The target was an Activator of Hsp90 ATPase homologue 1/2-like C-terminal domain-containing protein from Fodinibius, possibly a single domain of it. Its site spanned helices, strands and loops, mixing aromatic and methionine side chains with acidic ones.

Target sequence: MTDQTKSNGKEIVIAKTFDTSRQKVWDAWTKPDQIEQWWGPRGFTTRVDEMNFEPGGKWTYVMLDEEENEYPSEGIFKEISEGKRLVTTDEFGNSDNNDNAAPEGLPTGMVTTVDFNGNGDTTSVNISIMHQSVEDREKHEEMGVVDGFNQQLDKLAEYLD

Starting 63-residue minibinder: MSLREMIVEFAREIIEADSPEERRRIRRRYREILGERRATIIIAFAARFANPYSNLAKKLKKQ

The predicted pose of the binder on its target:
Amino acid sequence: MTDQTKSNGKEIVIAKTFDTSRQKVWDAWTKPDQIEQWWGPRGFTTRVDEMNFEPGGKWTYVMLDEEENEYPSEGIFKEISEGKRLVTTDEFGNSDNNDNAAPEGLPTGMVTTVDFNGNGDTTSVNISIMHQSVEDREKHEEMGVVDGFNQQLDKLAEYLD
Amino acid sequence: MSLREMIVEFAREIIEADSPEERRRIRRRYREILGERRATIIIAFAARFANPYSNLAKKLKKQ
Repeated sequence: MTDQTKSNGKEIVIAKTFDTSRQKVWDAWTKPDQIEQWWGPRGFTTRVDEMNFEPGGKWTYVMLDEEENEYPSEGIFKEISEGKRLVTTDEFGNSDNNDNAAPEGLPTGMVTTVDFNGNGDTTSVNISIMHQSVEDREKHEEMGVVDGFNQQLDKLAEYLD
Repeated sequence: MSLREMIVEFAREIIEADSPEERRRIRRRYREILGERRATIIIAFAARFANPYSNLAKKLKKQ
């Protein structure tokens, strides 16, 4: 099935089907050594620096460019339903510094929900990105968030096969 | 130019670049002009949401 994208209110939904079992797709999303193989856009490599895989646990993934400059992303696991659902945020409560604080005018405080639905040897993944406002969602789309996710999902499909 | 506009412009420059060497020069120029912190923010957002292989890149090339 081709990629699908829907936008409604504050939400962007991205869907992709993989010709791979749910357990394999889940593992690719939840095992550090596998995340490192597909997470991030083409032209970057990814290093998992922290992944405390429990509700309230912190994750830190670092993208490295061609010159090995580091671009950290971090957040918190909000919900983990084994093999079925992950909910994460891209924001900590009170950051201990402002170096990675989102600048004014950029989307912040997003909640991402990933649902995994298996049917034998195929898995449908539904990604919901909930924004704080319609304006934030519109800005995020303008910046190419859908394309960024689709590129990562294409890398994942390549990794899984 | 707003930060968002700079992110889109950076992505456009990266998409139009013909080599890894040219992309390195673009990244260094942004760091030199804007400083490390602001350039890192621009590059990180562009990499996640507006990289050379995104639909934004395809849309910009059609122009």

All structures and effects came from computation, not from experiment. Each round edited the best binder so far, called the parent sequence, and was compared with it. The starting binder had no reliably modelled position on the target.

## Round 1: I7M/R31Y/I43V/F45I

These edits changed binder residues in the first three helices, none of which had a dependable target contact. The variant underperformed in silico and was dropped. It also lacked a settled placement, so contacts could not explain the decline.

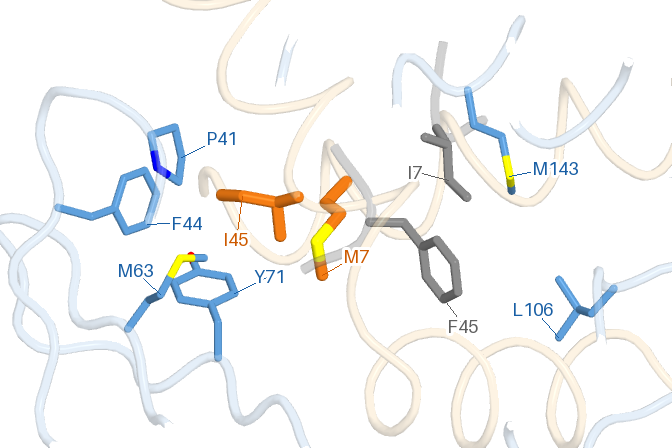
F45I and I7M are shown near target Phe44, Tyr71 and Met143, with old side chains gray, new ones orange and target residues blue. These views use one predicted model apiece and draw its polar contacts as dashes; the text counts only contacts that most of the models share.

## Round 2: R4K/R48Q/F49W/Y53N

Binder Arg4 lay in the first helix, Arg48 and Phe49 in the third, and Tyr53 in the following loop, all without established partners. Computed binding went down, and the parent sequence stayed. Docking remained too uncertain to suggest a cause.

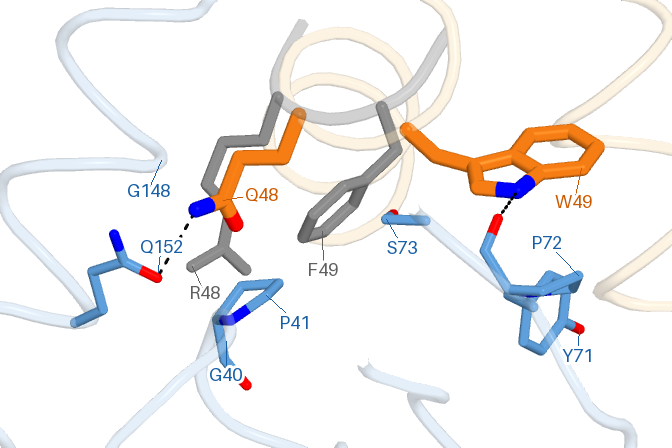
F49W and R48Q are shown near target Pro41, Tyr71 and Gln152, with the old binder overlaid on the new pose.

## Round 3: R37E/R48L/N51S/N55I

Two third-helix arginines and two asparagines, all lacking defined contacts, were replaced in the binder. The set was computed to be unfavorable and was discarded. Again no trustworthy interface emerged.

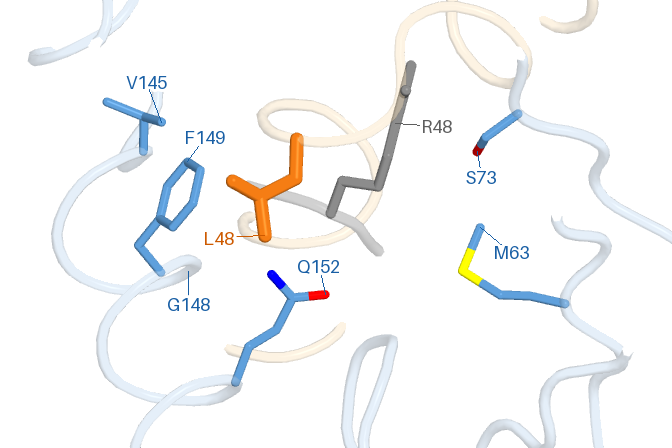
R48L is shown near target Met63, Val145 and Phe149.

## Round 4: I7K/R48N/N51V/L56N

Binder Ile7 and Leu56 became polar, while third-helix Arg48 and Asn51 also changed; none had known partners. The edits were predicted to weaken binding and were not kept. The binder's placement stayed unresolved.

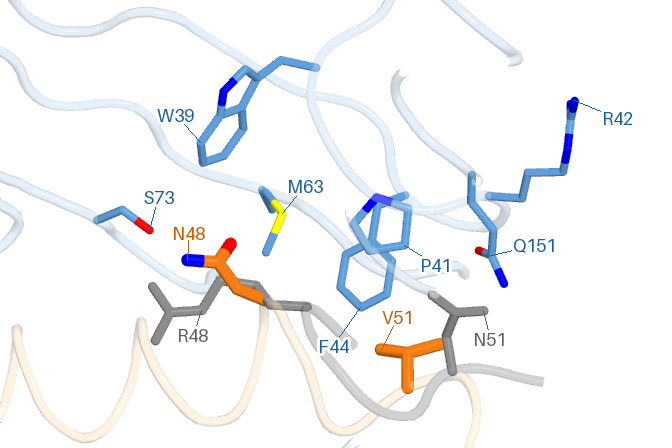
R48N and N51V are shown near target Trp39, Phe44 and Met63.

## Round 5: R27F/R37K/N51D/S54P

These binder positions, running from the second helix to the loop after the third, had no assignable contacts. This variant underperformed the parent sequence in silico and was set aside, with no credible complex to explain why.

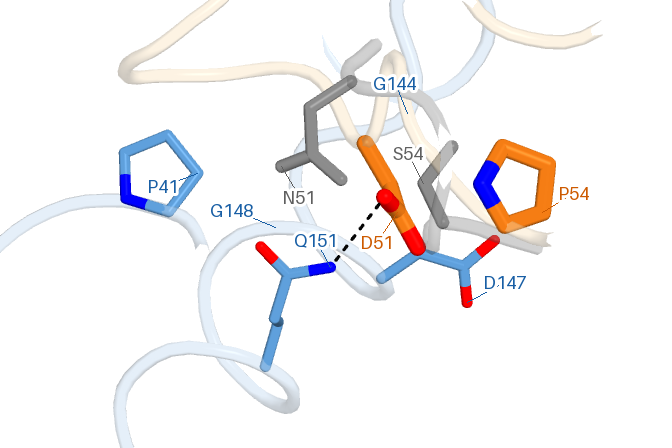
N51D and S54P are shown near target Pro41, Asp147 and Gln151.

## Round 6: L56P/K61R

Binder Leu56 sat in the loop before the fourth helix and Lys61 within that helix, neither with a reliable partner. Computed binding went up, and both edits entered the parent sequence.

The binder now had a defined placement. Arg61 hydrogen-bonded to the backbone of target Asp99 and Ala101 and lay against Asn100 and Ala101, while Pro56 grazed target Pro72 and Ser73. Proline may have stiffened the loop, and arginine offers more hydrogen-bond donors than lysine, but their contributions were not separated.

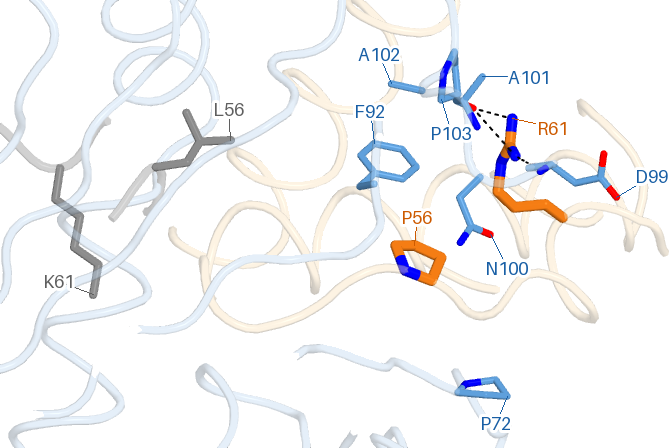
K61R and L56P are shown near target Pro72, Asp99 and Ala101, with the old binder overlaid on the new pose.

## Round 7: F49Y

This edit added a hydroxyl to binder Phe49, which rested against target Met110, His140 and Met143. Computed binding was essentially unchanged, so the edit was not adopted.

Tyr49 kept those neighbors, reached target Leu106 and Pro107, and hydrogen-bonded to the Pro107 backbone; its own backbone bonded to His140. The cost of removing water from the hydroxyl may have offset these gains.

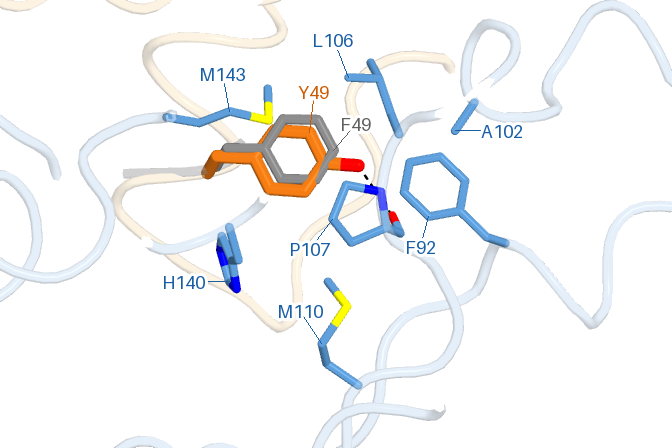
F49Y is shown among target Leu106, Pro107, Met110, His140 and Met143.

## Round 8: R31S/Y53W

Binder Arg31, in the second helix, formed a salt bridge with target Glu67, and loop residue Tyr53 nestled against target Trp39, Trp59, Thr88 and Thr112. The pair was computed to be unfavorable and was rejected.

The variant no longer docked reliably. Losing the charge pair, crowding the tyrosine's space with a larger ring, or both could have been responsible.

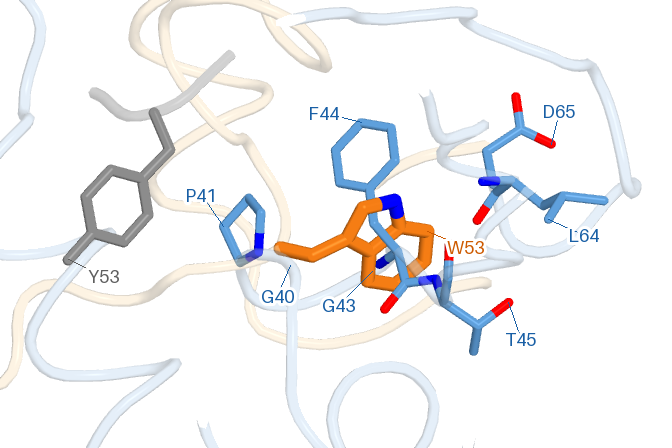
Y53W is shown near target Gly40, Pro41 and Phe44, with the variant overlaid on the earlier design's pose.

## Round 9: R4F

In the binder's first helix, Arg4 lay along target Lys139 and Met143 and paired with Glu142. Its replacement outperformed the parent sequence in silico and was carried forward.

Phe4 gave up the salt bridge but covered target Leu106, Lys139, Glu142 and Met143. Lysine and glutamate have nonpolar stems, and burying this patch under a ring was probably worth more than the charge pair.

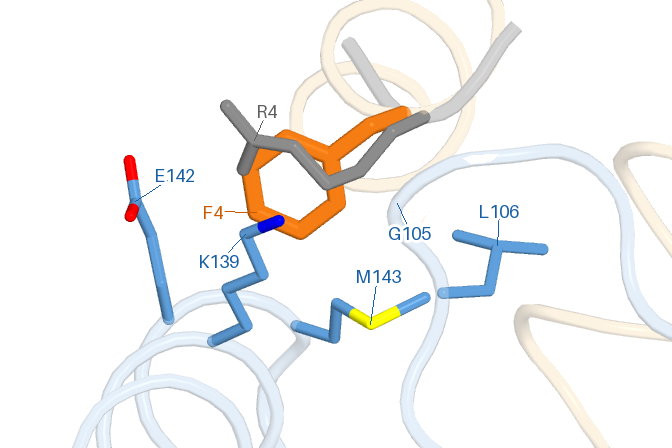
R4F is shown against target Leu106, Lys139, Glu142 and Met143.

## Round 10: V8A/F49Y/A50M/N51S

Binder Val8 touched target Glu142 and Met143. In the third helix, Phe49 met target Pro107, Met110, His140 and Met143, Ala50 met Pro41 and Gly148, and Asn51 met Trp39. Together the edits were predicted to strengthen binding greatly, and all joined the parent sequence.

Ala8 retained target Met143, and Tyr49 repeated its round 7 contacts. Met50 lay across target Pro41, Gly144 and Gly148, with a backbone-to-backbone hydrogen bond to Phe149, while Ser51 bonded to Gln152. Glycines leave room that a flexible methionine could plausibly fill. No edit could be credited individually, although F49Y alone had been neutral earlier.

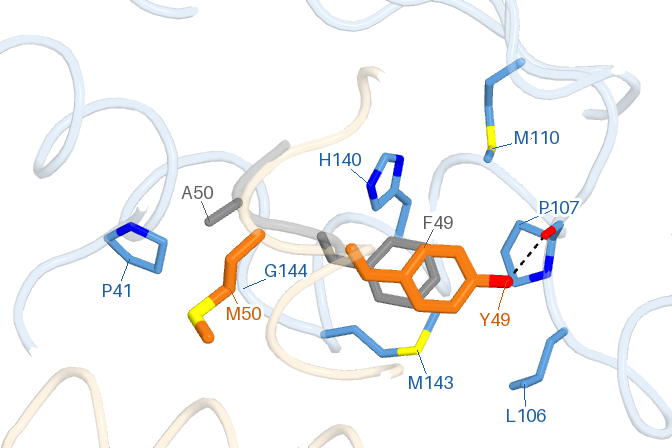
F49Y and A50M are shown near target Pro41, Pro107, His140 and Gly144.

## Round 11: F4N

A small polar amide replaced binder Phe4, which covered target Leu106, Lys139, Glu142 and Met143. Computed binding went down, so phenylalanine stayed.

Asn4 reached only Lys139 and Met143. As in round 9, the position seemed to reward broad nonpolar coverage.

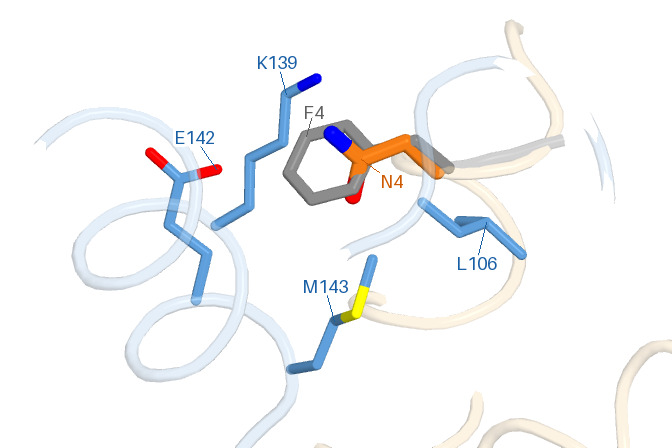
F4N is shown near target Leu106, Lys139, Glu142 and Met143.

## Round 12: I15V/I42V/R48A/P52G

Binder Ile15 touched target Gly144 and Asp147, while Ile42 had no consistent partner. Arg48 formed a salt bridge with target Asp90, and loop residue Pro52 contacted Ile129, Val145 and Phe149. The combination was computed to be favorable and became the parent sequence.

Val15 kept target Asp147, Val42 remained uninvolved, and Ala48 and Gly52 only brushed the target. However, binder Ser54 gained a hydrogen bond to target Asp90, and binder Asn55 settled against target Glu74. Smaller residues may have let the loop reseat, though no edit was tested alone.

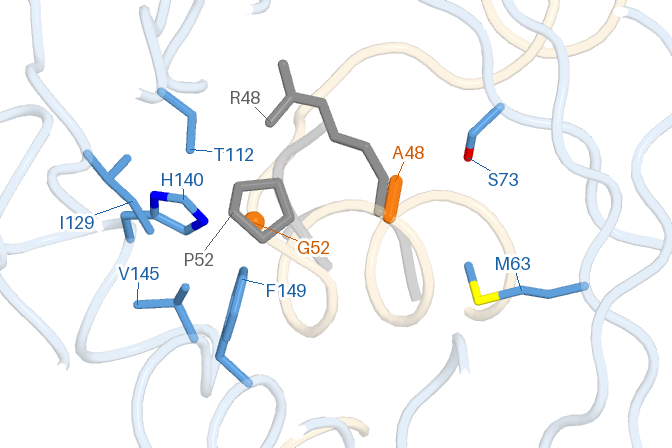
P52G and R48A are shown near target Met63, Ile129, Val145 and Phe149.

## Round 13: L3F/E9A/S51P/Y53S

Binder Leu3 touched target Pro103 and Leu106, and Glu9 had no lasting contact. Ser51 met target Trp39 and bonded to Gln152; Tyr53 met Trp39 and Trp59 and bonded to Thr88. The variant underperformed in silico and was dropped.

Phe3 kept the same partners, Ala9 had none, and Pro51 stayed by Trp39, bonding to Gln152 through its backbone. Ser53 lost both tryptophans and Thr88, a plausible but unisolated cause.

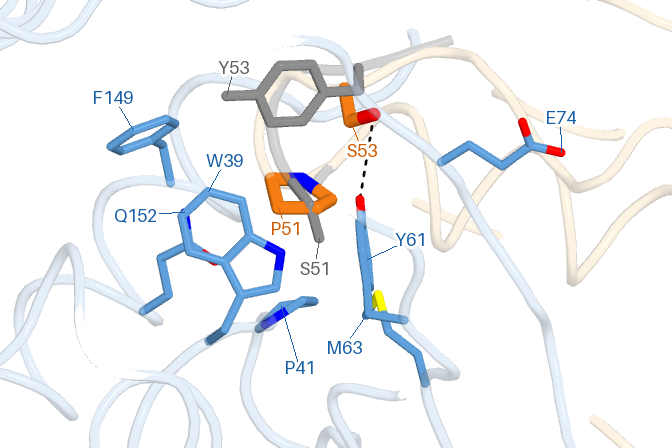
Y53S and S51P are shown near target Trp39, Glu74 and Gln152.

## Round 14: R24Y/Y49L/Y53Q/A57G

Binder Arg24 leaned on target Glu67, and Ala57 touched and backbone-bonded to target Pro72. Tyr49 occupied the target's Leu106–Pro107–Met110–His140–Met143 pocket, and Tyr53 contacted Trp39, Trp59 and Thr88. Computed binding fell sharply, and the parent sequence was retained.

Tyr24 still touched Glu67, but Gly57 lost its hydrogen bond. Leu49 lost Leu106, Met110 and the bond to Pro107, while Gln53 kept only Trp59. Removing both aromatic rings probably contributed, as may the added loop flexibility.

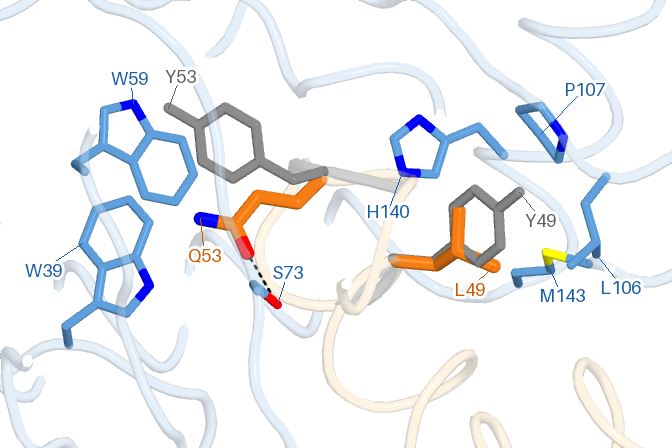
Y49L and Y53Q are shown near target Trp39, Trp59, Pro107 and His140.

## Round 15: S51A

This edit removed the hydroxyl of binder Ser51, which touched target Trp39 and bonded to Gln152. It was computed to be neutral and was not kept.

Ala51 contacted target Met63 and bonded to Gln152 through its backbone, suggesting that the hydroxyl was dispensable.

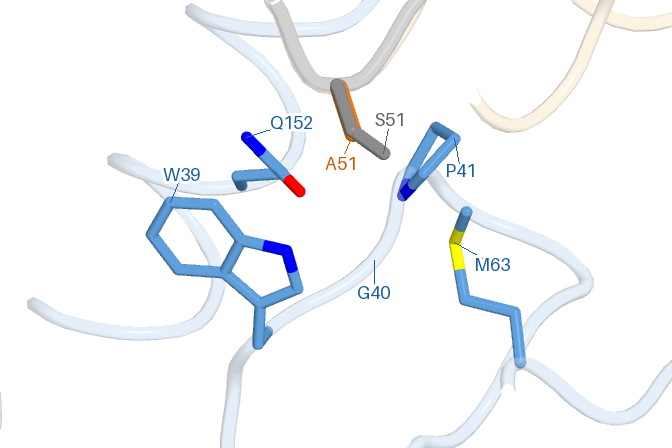
S51A is shown near target Trp39, Met63 and Gln152.

## Round 16: R23H/S51D

Binder Arg23 touched target Gly43 and formed a salt bridge with Glu66; Ser51 contacted target Trp39 and Gln152. The edits were predicted to weaken binding and were discarded.

His23 kept only Gly43, and binder Arg27 also lost its bridge to target Glu66, although binder Arg24 gained one. Asp51 bonded to Trp39 and touched Met63 but lost Gln152. Weaker charge pairing or a partly buried carboxylate could explain the decline.

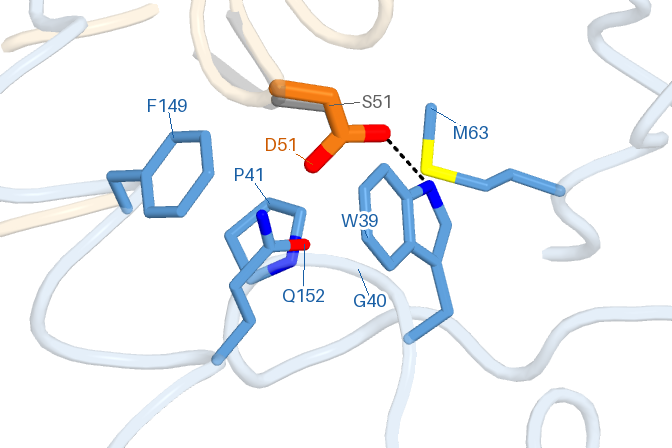
S51D is shown near target Trp39, Met63 and Gln152.

## Round 17: R27N

Binder Arg27, in the second helix, formed salt bridges with target Asp65, Glu66 and Glu67. With asparagine there, computed binding held roughly steady, and the parent sequence stayed.

Asn27 only skimmed target Asp65 and Tyr71. The bridges may have contributed little because water competed for the charges and neighboring arginines remained.

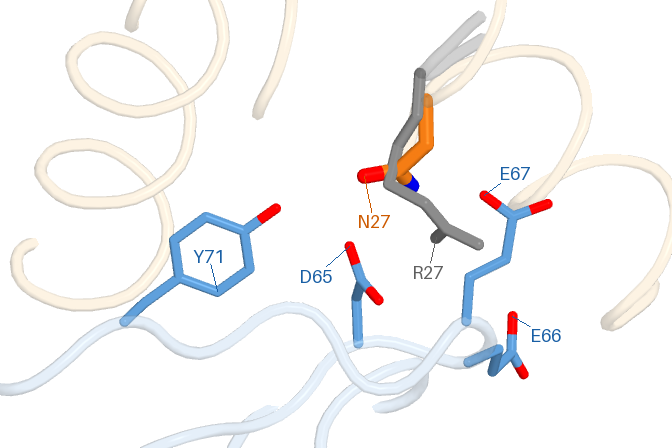
R27N is shown near target Asp65, Glu66, Glu67 and Tyr71.

## Round 18: A11S

Binder Ala11, in the first helix, rested on target Met143. The variant performed about the same in silico and was not adopted.

Ser11 hydrogen-bonded to the Met143 backbone, apparently trading a small nonpolar contact for a polar one of similar value.

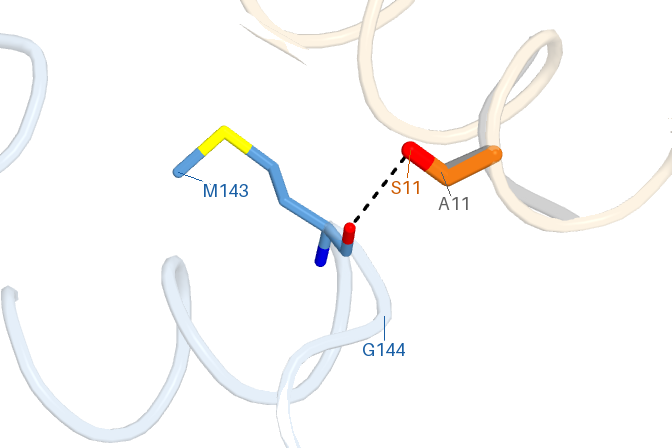
A11S is shown beside target Met143 and Gly144.

## Round 19: F4L/M50F

Binder Phe4 covered target Leu106, Lys139, Glu142 and Met143, while Met50 spanned target Pro41, Gly144 and Gly148. The pair was computed to be strongly unfavorable and was rejected.

Leu4 lost Glu142, and binder Leu3 and Tyr49 both lost target Leu106. Phe50 kept methionine's partners, so its contacts revealed no defect. Reduced coverage at position 4 or a rigid ring fitting poorly at 50 might have shifted the interface.

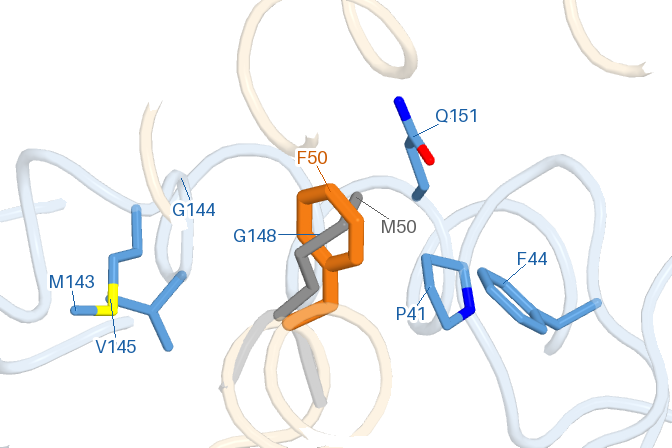
M50F is shown near target Pro41, Gly144 and Gly148.

## What the predictions favored

The best design came from round 12 and carried R4F/V8A/I15V/I42V/R48A/F49Y/A50M/N51S/P52G/L56P/K61R. It far outperformed the starting binder in silico, with a confidently modelled interface.

Final sequence: MSLFEMIAEFAREIVEADSPEERRRIRRRYREILGERRATIVIAFAAAYMSGYSNPAKKLRKQ

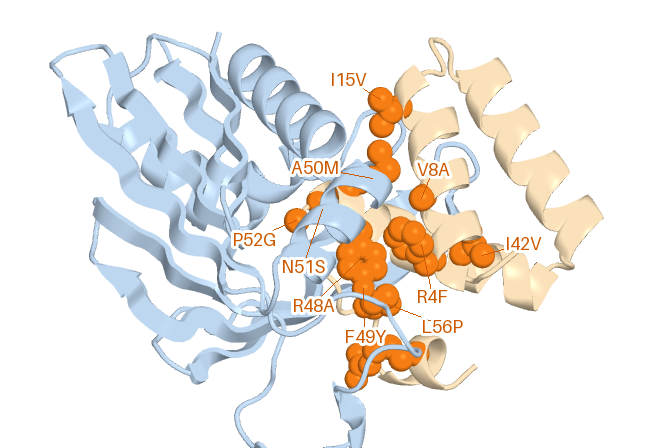
The final complex is shown with the target pale blue, the binder pale orange and side chains that differ from the start as orange spheres.

The predictions favored covering the target's nonpolar surface around Leu106 and Met143. Phenylalanine at binder position 4 had the clearest support, since single edits placed it above arginine and asparagine. Evidence from combined edits favored an aromatic ring at 49, methionine at 50 over the target's glycines, and Tyr53 beside target Trp39 and Trp59. Either serine or alanine suited binder position 51, and small residues at 48 and 52 accompanied new loop contacts with target Asp90 and Glu74.

Positive binder residues complemented the target's acidic patches: Arg23 and Arg31 near Glu66 and Glu67, and Lys58, Arg61 and Lys62 near Glu74 and Asp99. Yet Arg27 was replaceable, and extra hydrogen bonds alone brought no predicted gain. The changes to avoid were loss of the ring at position 4 and, less certainly because other edits accompanied them, leucine at 49, phenylalanine at 50, proline or aspartate at 51, and replacement of Tyr53.